# Side-chain replacements in an antibody against a bacterial cupin

The target was a bacterial cupin type-2 domain-containing protein, possibly represented here by a single domain. Its modelled binding site lay almost entirely in loops, and the binder was an antibody Fv with a heavy chain (HC) and a light chain (LC).

Target sequence: MRGDREEAQAFEWGGIKWLMGKALDGGAAQTFGVVFIATGCKNPRHYHPNCEELLYVLSGTCEHSLGEETFQLGPGDLIRVPQGALHNAVNTGWEPLRAVISFSSGDRQTVFVE

Starting Fv: VH: QVQLQESGPGLVKPSETLSLTCTVSGFSINTGMWHWVRQAPGKGLEWLGVIYSDEFTLYNTPFTSRLTISVDTSKNQFSLKLSSVTAADTAVYYCAREDPEEGQHWGQGTLVTVSS VL: EIVLTQSPDFQSVTPKEKVTITCRASQSVDILLHWYQQKPDQSPKLLIKHAKKLESGIPSRFSGSGSGTDFTLTINSLEAEDAATYYCQQNYLGIYTFGQGTKLEIK

Predicted starting complex, target first:
Amino acid sequence: MRGDREEAQAFEWGGIKWLMGKALDGGAAQTFGVVFIATGCKNPRHYHPNCEELLYVLSGTCEHSLGEETFQLGPGDLIRVPQGALHNAVNTGWEPLRAVISFSSGDRQTVFVE
Amino acid sequence: QVQLQESGPGLVKPSETLSLTCTVSGFSINTGMWHWVRQAPGKGLEWLGVIYSDEFTLYNTPFTSRLTISVDTSKNQFSLKLSSVTAADTAVYYCAREDPEEGQHWGQGTLVTVSS
Amino acid sequence: EIVLTQSPDFQSVTPKEKVTITCRASQSVDILLHWYQQKPDQSPKLLIKHAKKLESGIPSRFSGSGSGTDFTLTINSLEAEDAATYYCQQNYLGIYTFGQGTKLEIK
Repeated sequence: MRGDREEAQAFEWGGIKWLMGKALDGGAAQTFGVVFIATGCKNPRHYHPNCEELLYVLSGTCEHSLGEETFQLGPGDLIRVPQGALHNAVNTGWEPLRAVISFSSGDRQTVFVE
Repeated sequence: QVQLQESGPGLVKPSETLSLTCTVSGFSINTGMWHWVRQAPGKGLEWLGVIYSDEFTLYNTPFTSRLTISVDTSKNQFSLKLSSVTAADTAVYYCAREDPEEGQHWGQGTLVTVSS
Repeated sequence: EIVLTQSPDFQSVTPKEKVTITCRASQSVDILLHWYQQKPDQSPKLLIKHAKKLESGIPSRFSGSGSGTDFTLTINSLEAEDAATYYCQQNYLGIYTFGQGTKLEIK
């Protein structure tokens, strides 16, 4: 996969570089990207009604919520976010959080609650 | 304005398949989340399942072996099939649209009676 | 799997009173708990979403609170038109369930 074909989203807290999904390839059955969360930032709490998520930390550290539970994640750690689970990540470290994100649908849907 | 209308037979024999269609106007079936909910006479609401724009489906646990929800995009419709029905499946059946930004829209419901 | 238990099952109330209905979840649903109103022979109507967010067009006398397992719907100064059955509903982990309902009658 060539990195020059990605679709990018920017947010005040960081961003997502999309590497695969139906927006890039109409036949895609999965969504795949890399998320960045700036130091001292967090993404809003949300859930994915139509897919589960895998998040694999490449660098940095975060506190990742899953419902009312929280988990400390660092490089090499993986969390599975079940379909419909409310979650977010808070960057707790001194460097940007970088993580791979993978979704079980090419048409990932997101519902924000905050 | 979004409108949902349930249609199908009002009487179904035991052991047969209950089949309903929800006709959608005012919105494309390719956006939103599309639900079936039922209510037995004098009883509470019971969620049956949902279908999403990617045709991902999720069914309430008791119905996973008997329930099929499907979409026909050419007719802007989604449907319910519930197999092997008994008198316990007698209920008013509602279709509903859920959208994070547009809110919810419900059909008026249709009574289906399971009887010999 | 996630069971919602409402209390009370039934309440006869006087106009202008404050009414409180509770919903308890068998496990945490975080804030993914919603409240519906259903009048006889009508479809359910969403009142409150995500525990406390009032839906557009719903009177401000309705409010919701709670998180985790314990949730409350409050009607401040009950109106005659509020006679209905009220349901809580959760969608945590994708499976939707409803509480058994609370019927409010005037008088």

Numbering runs sequentially along each chain, and residues without an HC or LC label belong to the target. The site comprised Arg45, Tyr47, Pro49, Asn50, Leu66 to Glu68, Pro82 to Leu86, Ser105, Asp107 and Gln109 to Val113.

All structures and binding outcomes described here were predicted, and none was measured. Each mutant was compared with the parent, meaning the best design up to that point.

## LC N91V

LC Asn91, in CDR-L3, formed a hydrogen bond with Tyr47. With valine in its place, computed binding went down sharply. The mutant could not be placed reliably on the target, but a valine side chain cannot form hydrogen bonds, so losing the link to Tyr47 was a plausible cause.

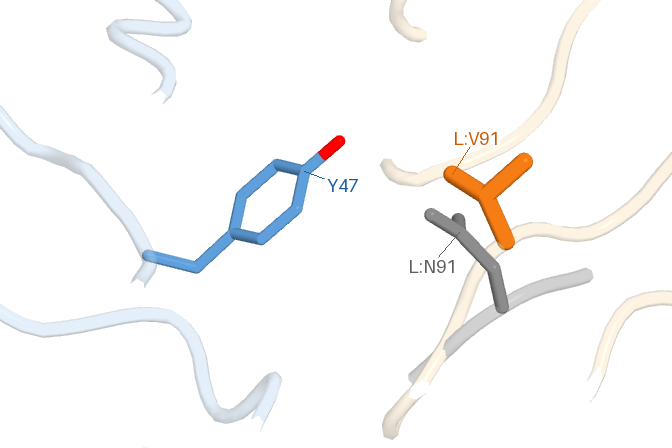
LC N91V beside Tyr47, with the old side chain in gray, the new one in orange and the target in blue. Only one of the repeated predictions is pictured each time, with dashes for its possible hydrogen bonds; a bond that most other predictions lack is treated as absent in the text.

## HC Y52F

HC Tyr52, in CDR-H2, lay against Pro49 and Asn50 and hydrogen-bonded to the Pro49 backbone. The phenylalanine mutant was a better predicted binder and became the parent. Its ring kept both packing partners and reached Gln109, although HC Ser53 lost a hydrogen bond to Asp107 and LC Asp30 came near the like-charged Glu68. The hydroxyl's bond may not have repaid the cost of removing it from water.

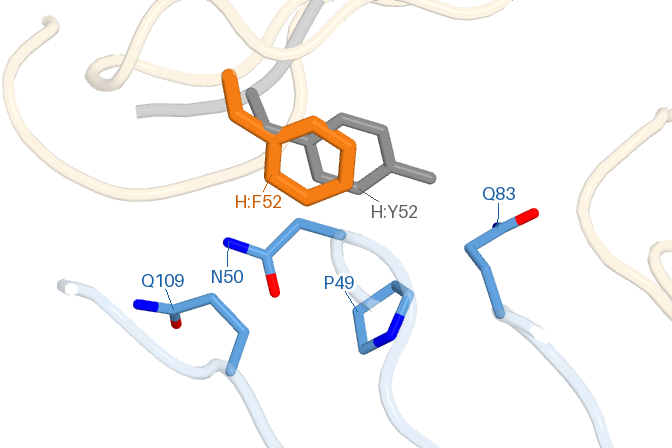
HC Y52F with Pro49, Asn50, Gln83 and Gln109.

## LC L32T

Threonine replaced LC Leu32, a CDR-L1 residue resting on Tyr47 and Leu86. The mutant scored below the parent. The shorter, more polar side chain still met Leu86 but no longer reached Tyr47, probably leaving this hydrophobic patch partly uncovered.

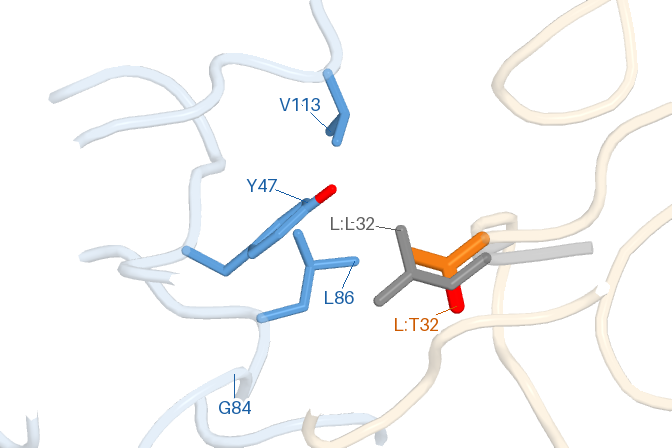
LC L32T among Tyr47, Gly84, Leu86 and Val113.

## LC I31E

The neighbouring LC Ile31, which made a nonpolar contact with Val113, was changed to glutamate. This mutant was expected to be a much weaker binder. No dependable model of the complex emerged, though a carboxylate would presumably be costly to bury against valine.

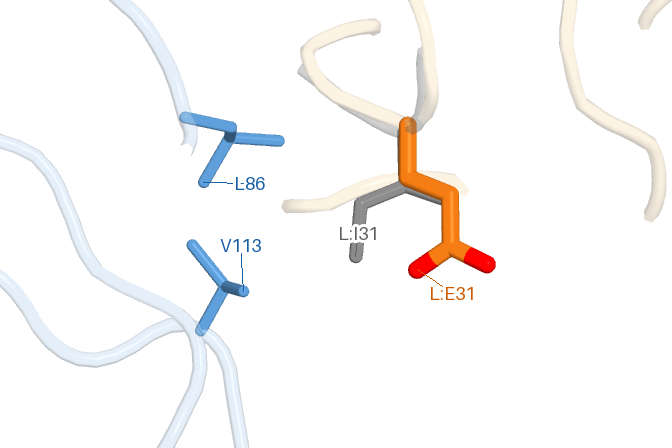
LC I31E laid onto the parent's pose, near Leu86 and Val113.

## HC L58Y

HC Leu58, in CDR-H2, leaned on Gln83. Replacement with tyrosine left computed binding about level, and the parent was retained. The ring met Gln83 as leucine had. Small shifts elsewhere may have cancelled out: LC Tyr92 gained contact with Ala85 and LC Asp30 moved clear of Glu68, but HC Asp54 lost its hydrogen bond to Asn50.

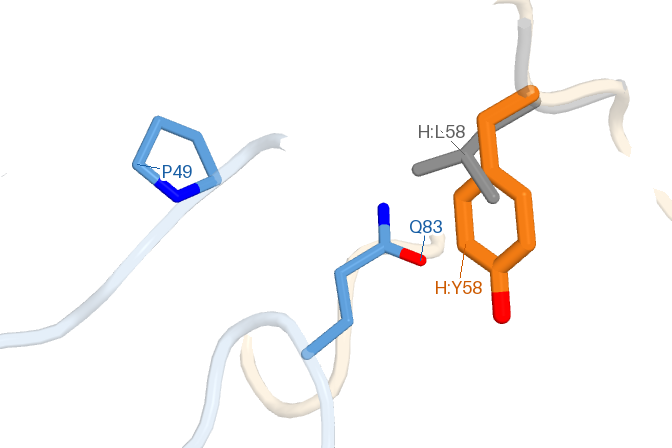
HC L58Y beside Pro49 and Gln83.

## HC L58N

The same leucine against Gln83 was next exchanged for asparagine. Computed binding went up, and the replacement was carried forward. HC Asn58 only grazed Gln83 in this model, and LC Asp30 no longer sat close to Glu68. A small amide may have suited the polar surroundings better, and reduced charge repulsion may have contributed.

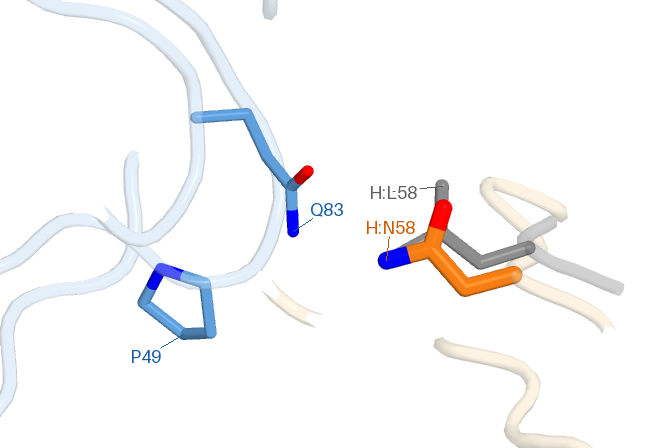
HC L58N with Pro49 and Gln83.

## HC N58F

Phenylalanine then took the place of HC Asn58 and its marginal contact with Gln83. The result was a poorer predicted binder. The ring restored packing against Gln83, but leucine and tyrosine had offered that too, which suggested that covering this glutamine was worth less than keeping a compact polar group beside it.

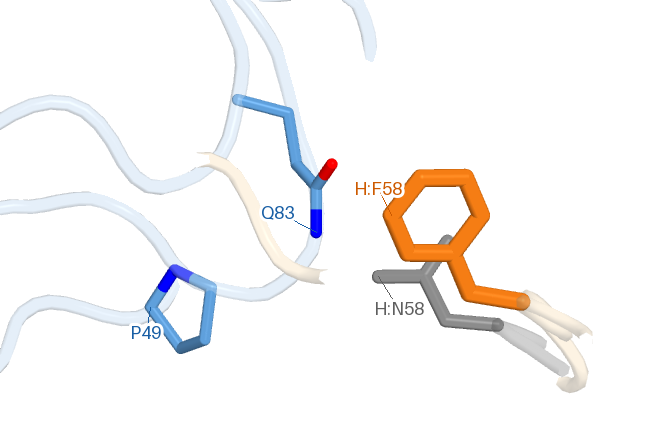
HC N58F near Pro49 and Gln83.

## HC M33Q

HC Met33, in CDR-H1, sat against Pro49 and was replaced by glutamine. Computed binding fell. Glutamine, similar in length, still reached Pro49, so the contacts alone did not explain the loss. Its amide was perhaps a less suitable neighbour for the nonpolar proline ring.

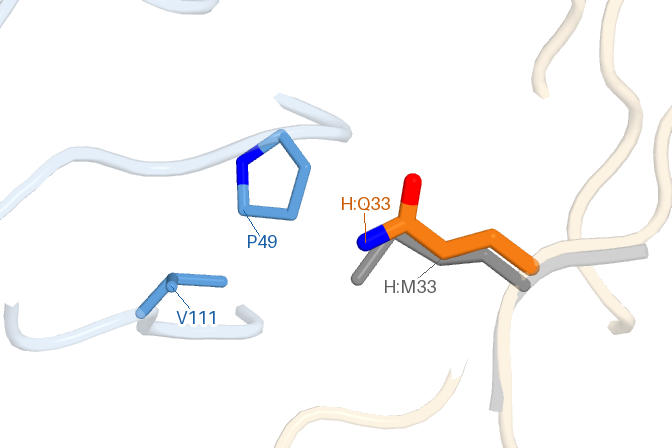
HC M33Q with Pro49 and Val111.

## LC L32Y

LC Leu32, in contact with Tyr47 and Leu86, was this time changed to tyrosine. The mutant scored far below the parent, and its position on the target was uncertain. The large ring may have been too bulky; together with the threonine result, this pointed to a space fitted to leucine.

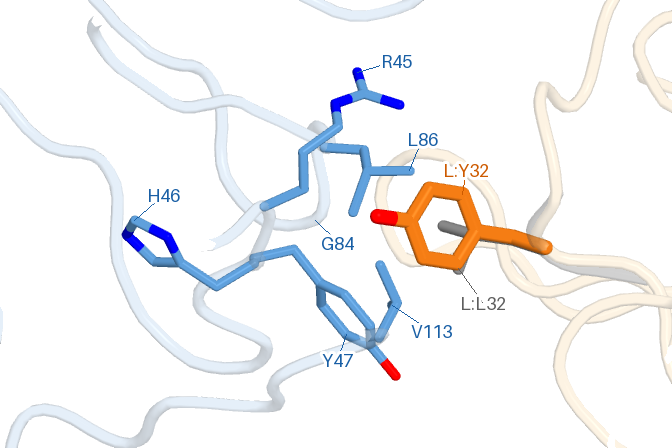
LC L32Y superimposed on the parent's pose, among Arg45, His46, Tyr47, Gly84, Leu86 and Val113.

## HC F56S

HC Phe56, in CDR-H2, covered Asn50 and Gln83. With serine there, the Fv was expected to be a stronger binder, and it became the new parent. Serine itself scarcely reached Asn50. However, HC Ser53 gained hydrogen bonds to Asp107 and Gln109, and LC Asp30 met Gly67, while HC Phe52 gave up its contact with Gln109. Removing the ring probably let the loop settle into a better polar arrangement.

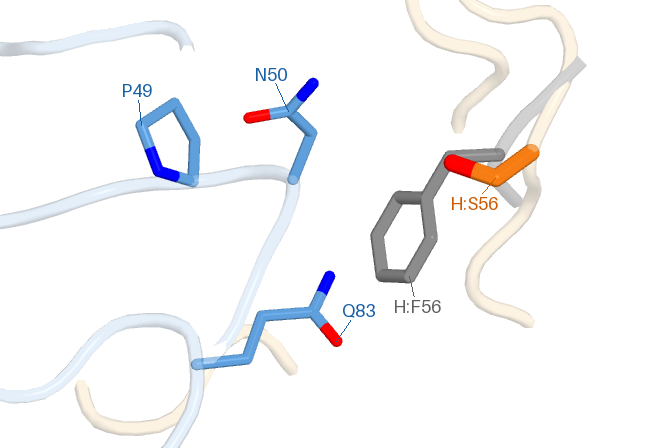
HC F56S beside Pro49, Asn50 and Gln83.

## HC F52S

Serine was also substituted for HC Phe52, whose ring rested on Pro49 and Asn50. Computed binding dropped steeply. The serine hydrogen-bonded to Asn50 and Gln109, and HC Met33 reached Asn50, but the bonds from HC Ser53 to Gln109 and from HC Asn58 to Gln83, both present in this parent, disappeared. New polar contacts apparently could not make up for the ring against Pro49.

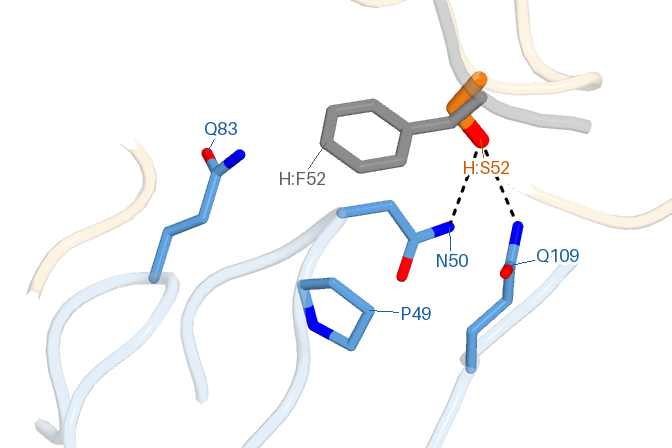
HC F52S among Pro49, Asn50, Gln83 and Gln109.

## HC D54N

HC Asp54, in CDR-H2, hydrogen-bonded to Asn50 and Ser105. Its replacement by asparagine gave a far poorer predicted binder. The amide made neither bond and merely brushed Ser104 and Ser105. HC Ser53 and HC Asn58 lost their respective bonds to Gln109 and Gln83, and LC Asp30 left Gly67 and neared Glu68. Trading a charged acceptor oxygen for a donor group seemed to unsettle the wider network.

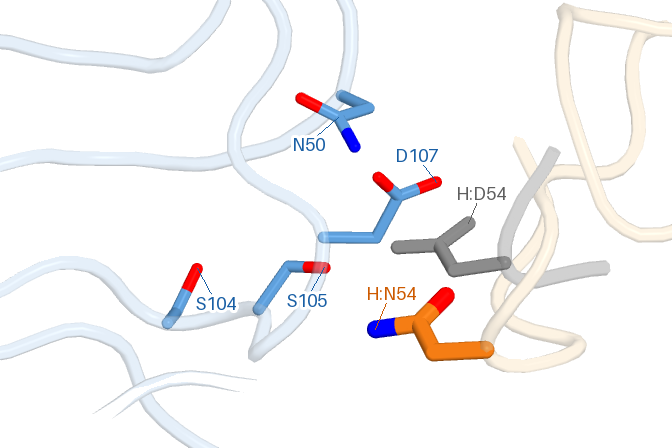
HC D54N with Asn50, Ser104, Ser105 and Asp107.

## HC S56Y

HC Ser56, only just in reach of Asn50, was changed to tyrosine. This mutant scored below the parent. The ring lay on Asn50 and Gln83, as phenylalanine had, and HC Phe52 regained Gln109. Meanwhile HC Ser53 lost its bonds to Asp107 and Gln109, and HC Asn58 its bond to Gln83. Both aromatic residues at this position thus appeared to pack at the expense of neighbouring hydrogen bonds.

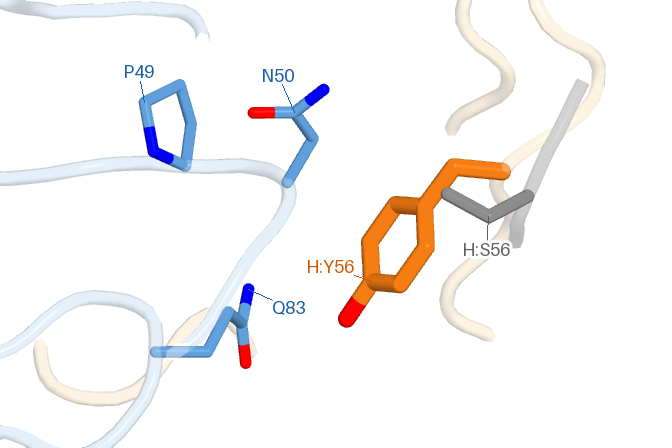
HC S56Y near Pro49, Asn50 and Gln83.

## HC F52H

Histidine replaced HC Phe52 against Pro49 and Asn50. Computed binding was essentially unchanged, so phenylalanine stayed. The imidazole kept both contacts and hydrogen-bonded to the Pro49 backbone; elsewhere, HC Asp54 pressed against Asn50 and LC Leu93 parted from Pro82. Across this position's variants, ring packing seemed to matter, while the backbone bond brought no evident advantage.

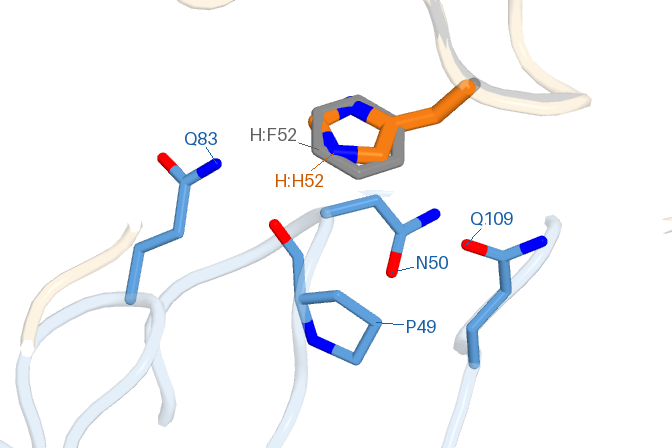
HC F52H beside Pro49, Asn50, Gln83 and Gln109.

## HC M33Y

HC Met33, still touching Pro49, was exchanged for tyrosine. The mutant scored about level with the parent and was not carried forward. Tyrosine spanned Pro49, Gln109 and Val111 and hydrogen-bonded to Gln109, but HC Ser53 lost its own bond to that glutamine. The gain may therefore have amounted to an exchange of partners.

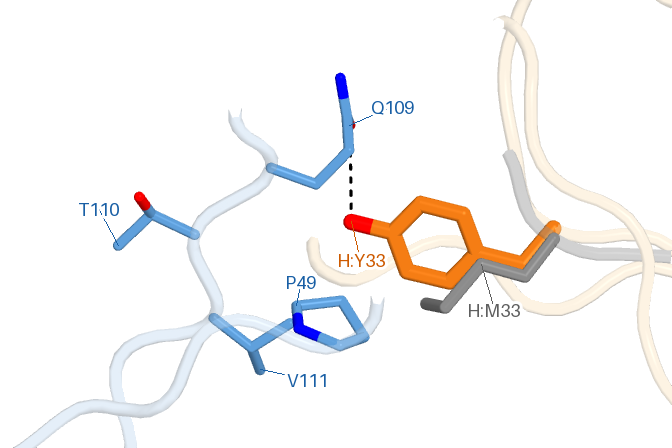
HC M33Y with Pro49, Gln109, Thr110 and Val111.

## HC D54T

Threonine was placed at HC Asp54, the hydrogen-bond partner of Asn50 and Ser105. The mutant was expected to be a weaker binder. Threonine lost both bonds and lay against Asp107 instead. That contact may explain why the decline was smaller than with asparagine, but neither neutral residue reproduced the carboxylate's role.

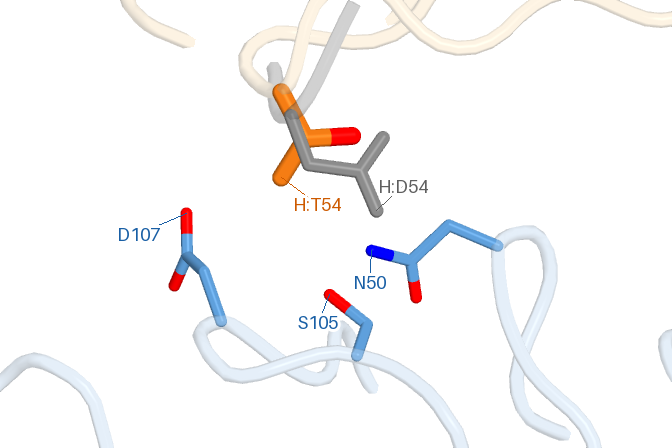
HC D54T near Asn50, Ser105 and Asp107.

## HC Y52F + HC F56S + HC L58N

The best design of the series combined these three CDR-H2 replacements with an unchanged light chain. It was a far better predicted binder than the starting Fv, and its interface was modelled with confidence.

Final Fv: VH: QVQLQESGPGLVKPSETLSLTCTVSGFSINTGMWHWVRQAPGKGLEWLGVIFSDESTNYNTPFTSRLTISVDTSKNQFSLKLSSVTAADTAVYYCAREDPEEGQHWGQGTLVTVSS VL: EIVLTQSPDFQSVTPKEKVTITCRASQSVDILLHWYQQKPDQSPKLLIKHAKKLESGIPSRFSGSGSGTDFTLTINSLEAEDAATYYCQQNYLGIYTFGQGTKLEIK

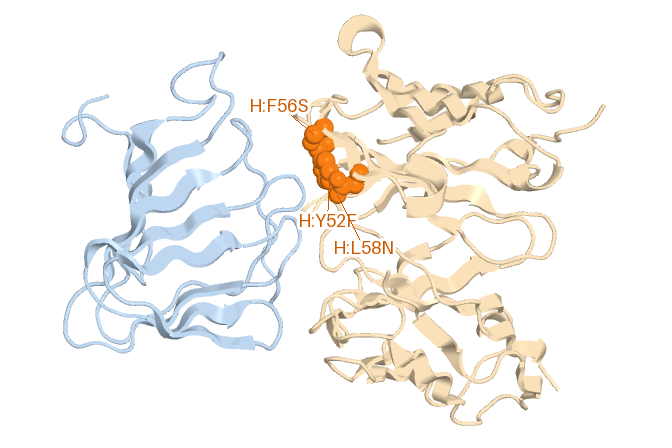
The whole final complex, with the target in pale blue, the binder in pale orange and the side chains of HC Y52F + HC F56S + HC L58N as orange spheres.

## What the predictions favored

On the heavy chain, the predictions favored a ring at HC position 52 against Pro49 and Asn50, with phenylalanine and histidine about equal, and methionine or tyrosine at HC position 33. Beside this packing, they favored the carboxylate of HC Asp54 facing Asn50 and Ser105. Small polar residues, HC Ser56 and HC Asn58, did best nearby, probably because they accommodated the hydrogen bonds to Gln83, Asp107 and Gln109.

On the light chain, the preferred residues were LC Asn91 as a polar partner for Tyr47, LC Leu32 as a medium-sized hydrophobe against Tyr47 and Leu86, and the nonpolar LC Ile31 on Val113. Other modelled contacts, including the salt bridge from LC Asp30 to Arg45 and the backbone bond from LC Leu93 to Gly84, were not tested by replacement.

The predictions argued most strongly against removing the ring at HC position 52, turning HC Asp54 into its amide, charging LC position 31, enlarging LC position 32 or making LC position 91 nonpolar. They also disfavored glutamine at HC position 33, threonine at LC position 32 and bulky groups at HC positions 56 and 58, where additional packing did not bring stronger computed binding.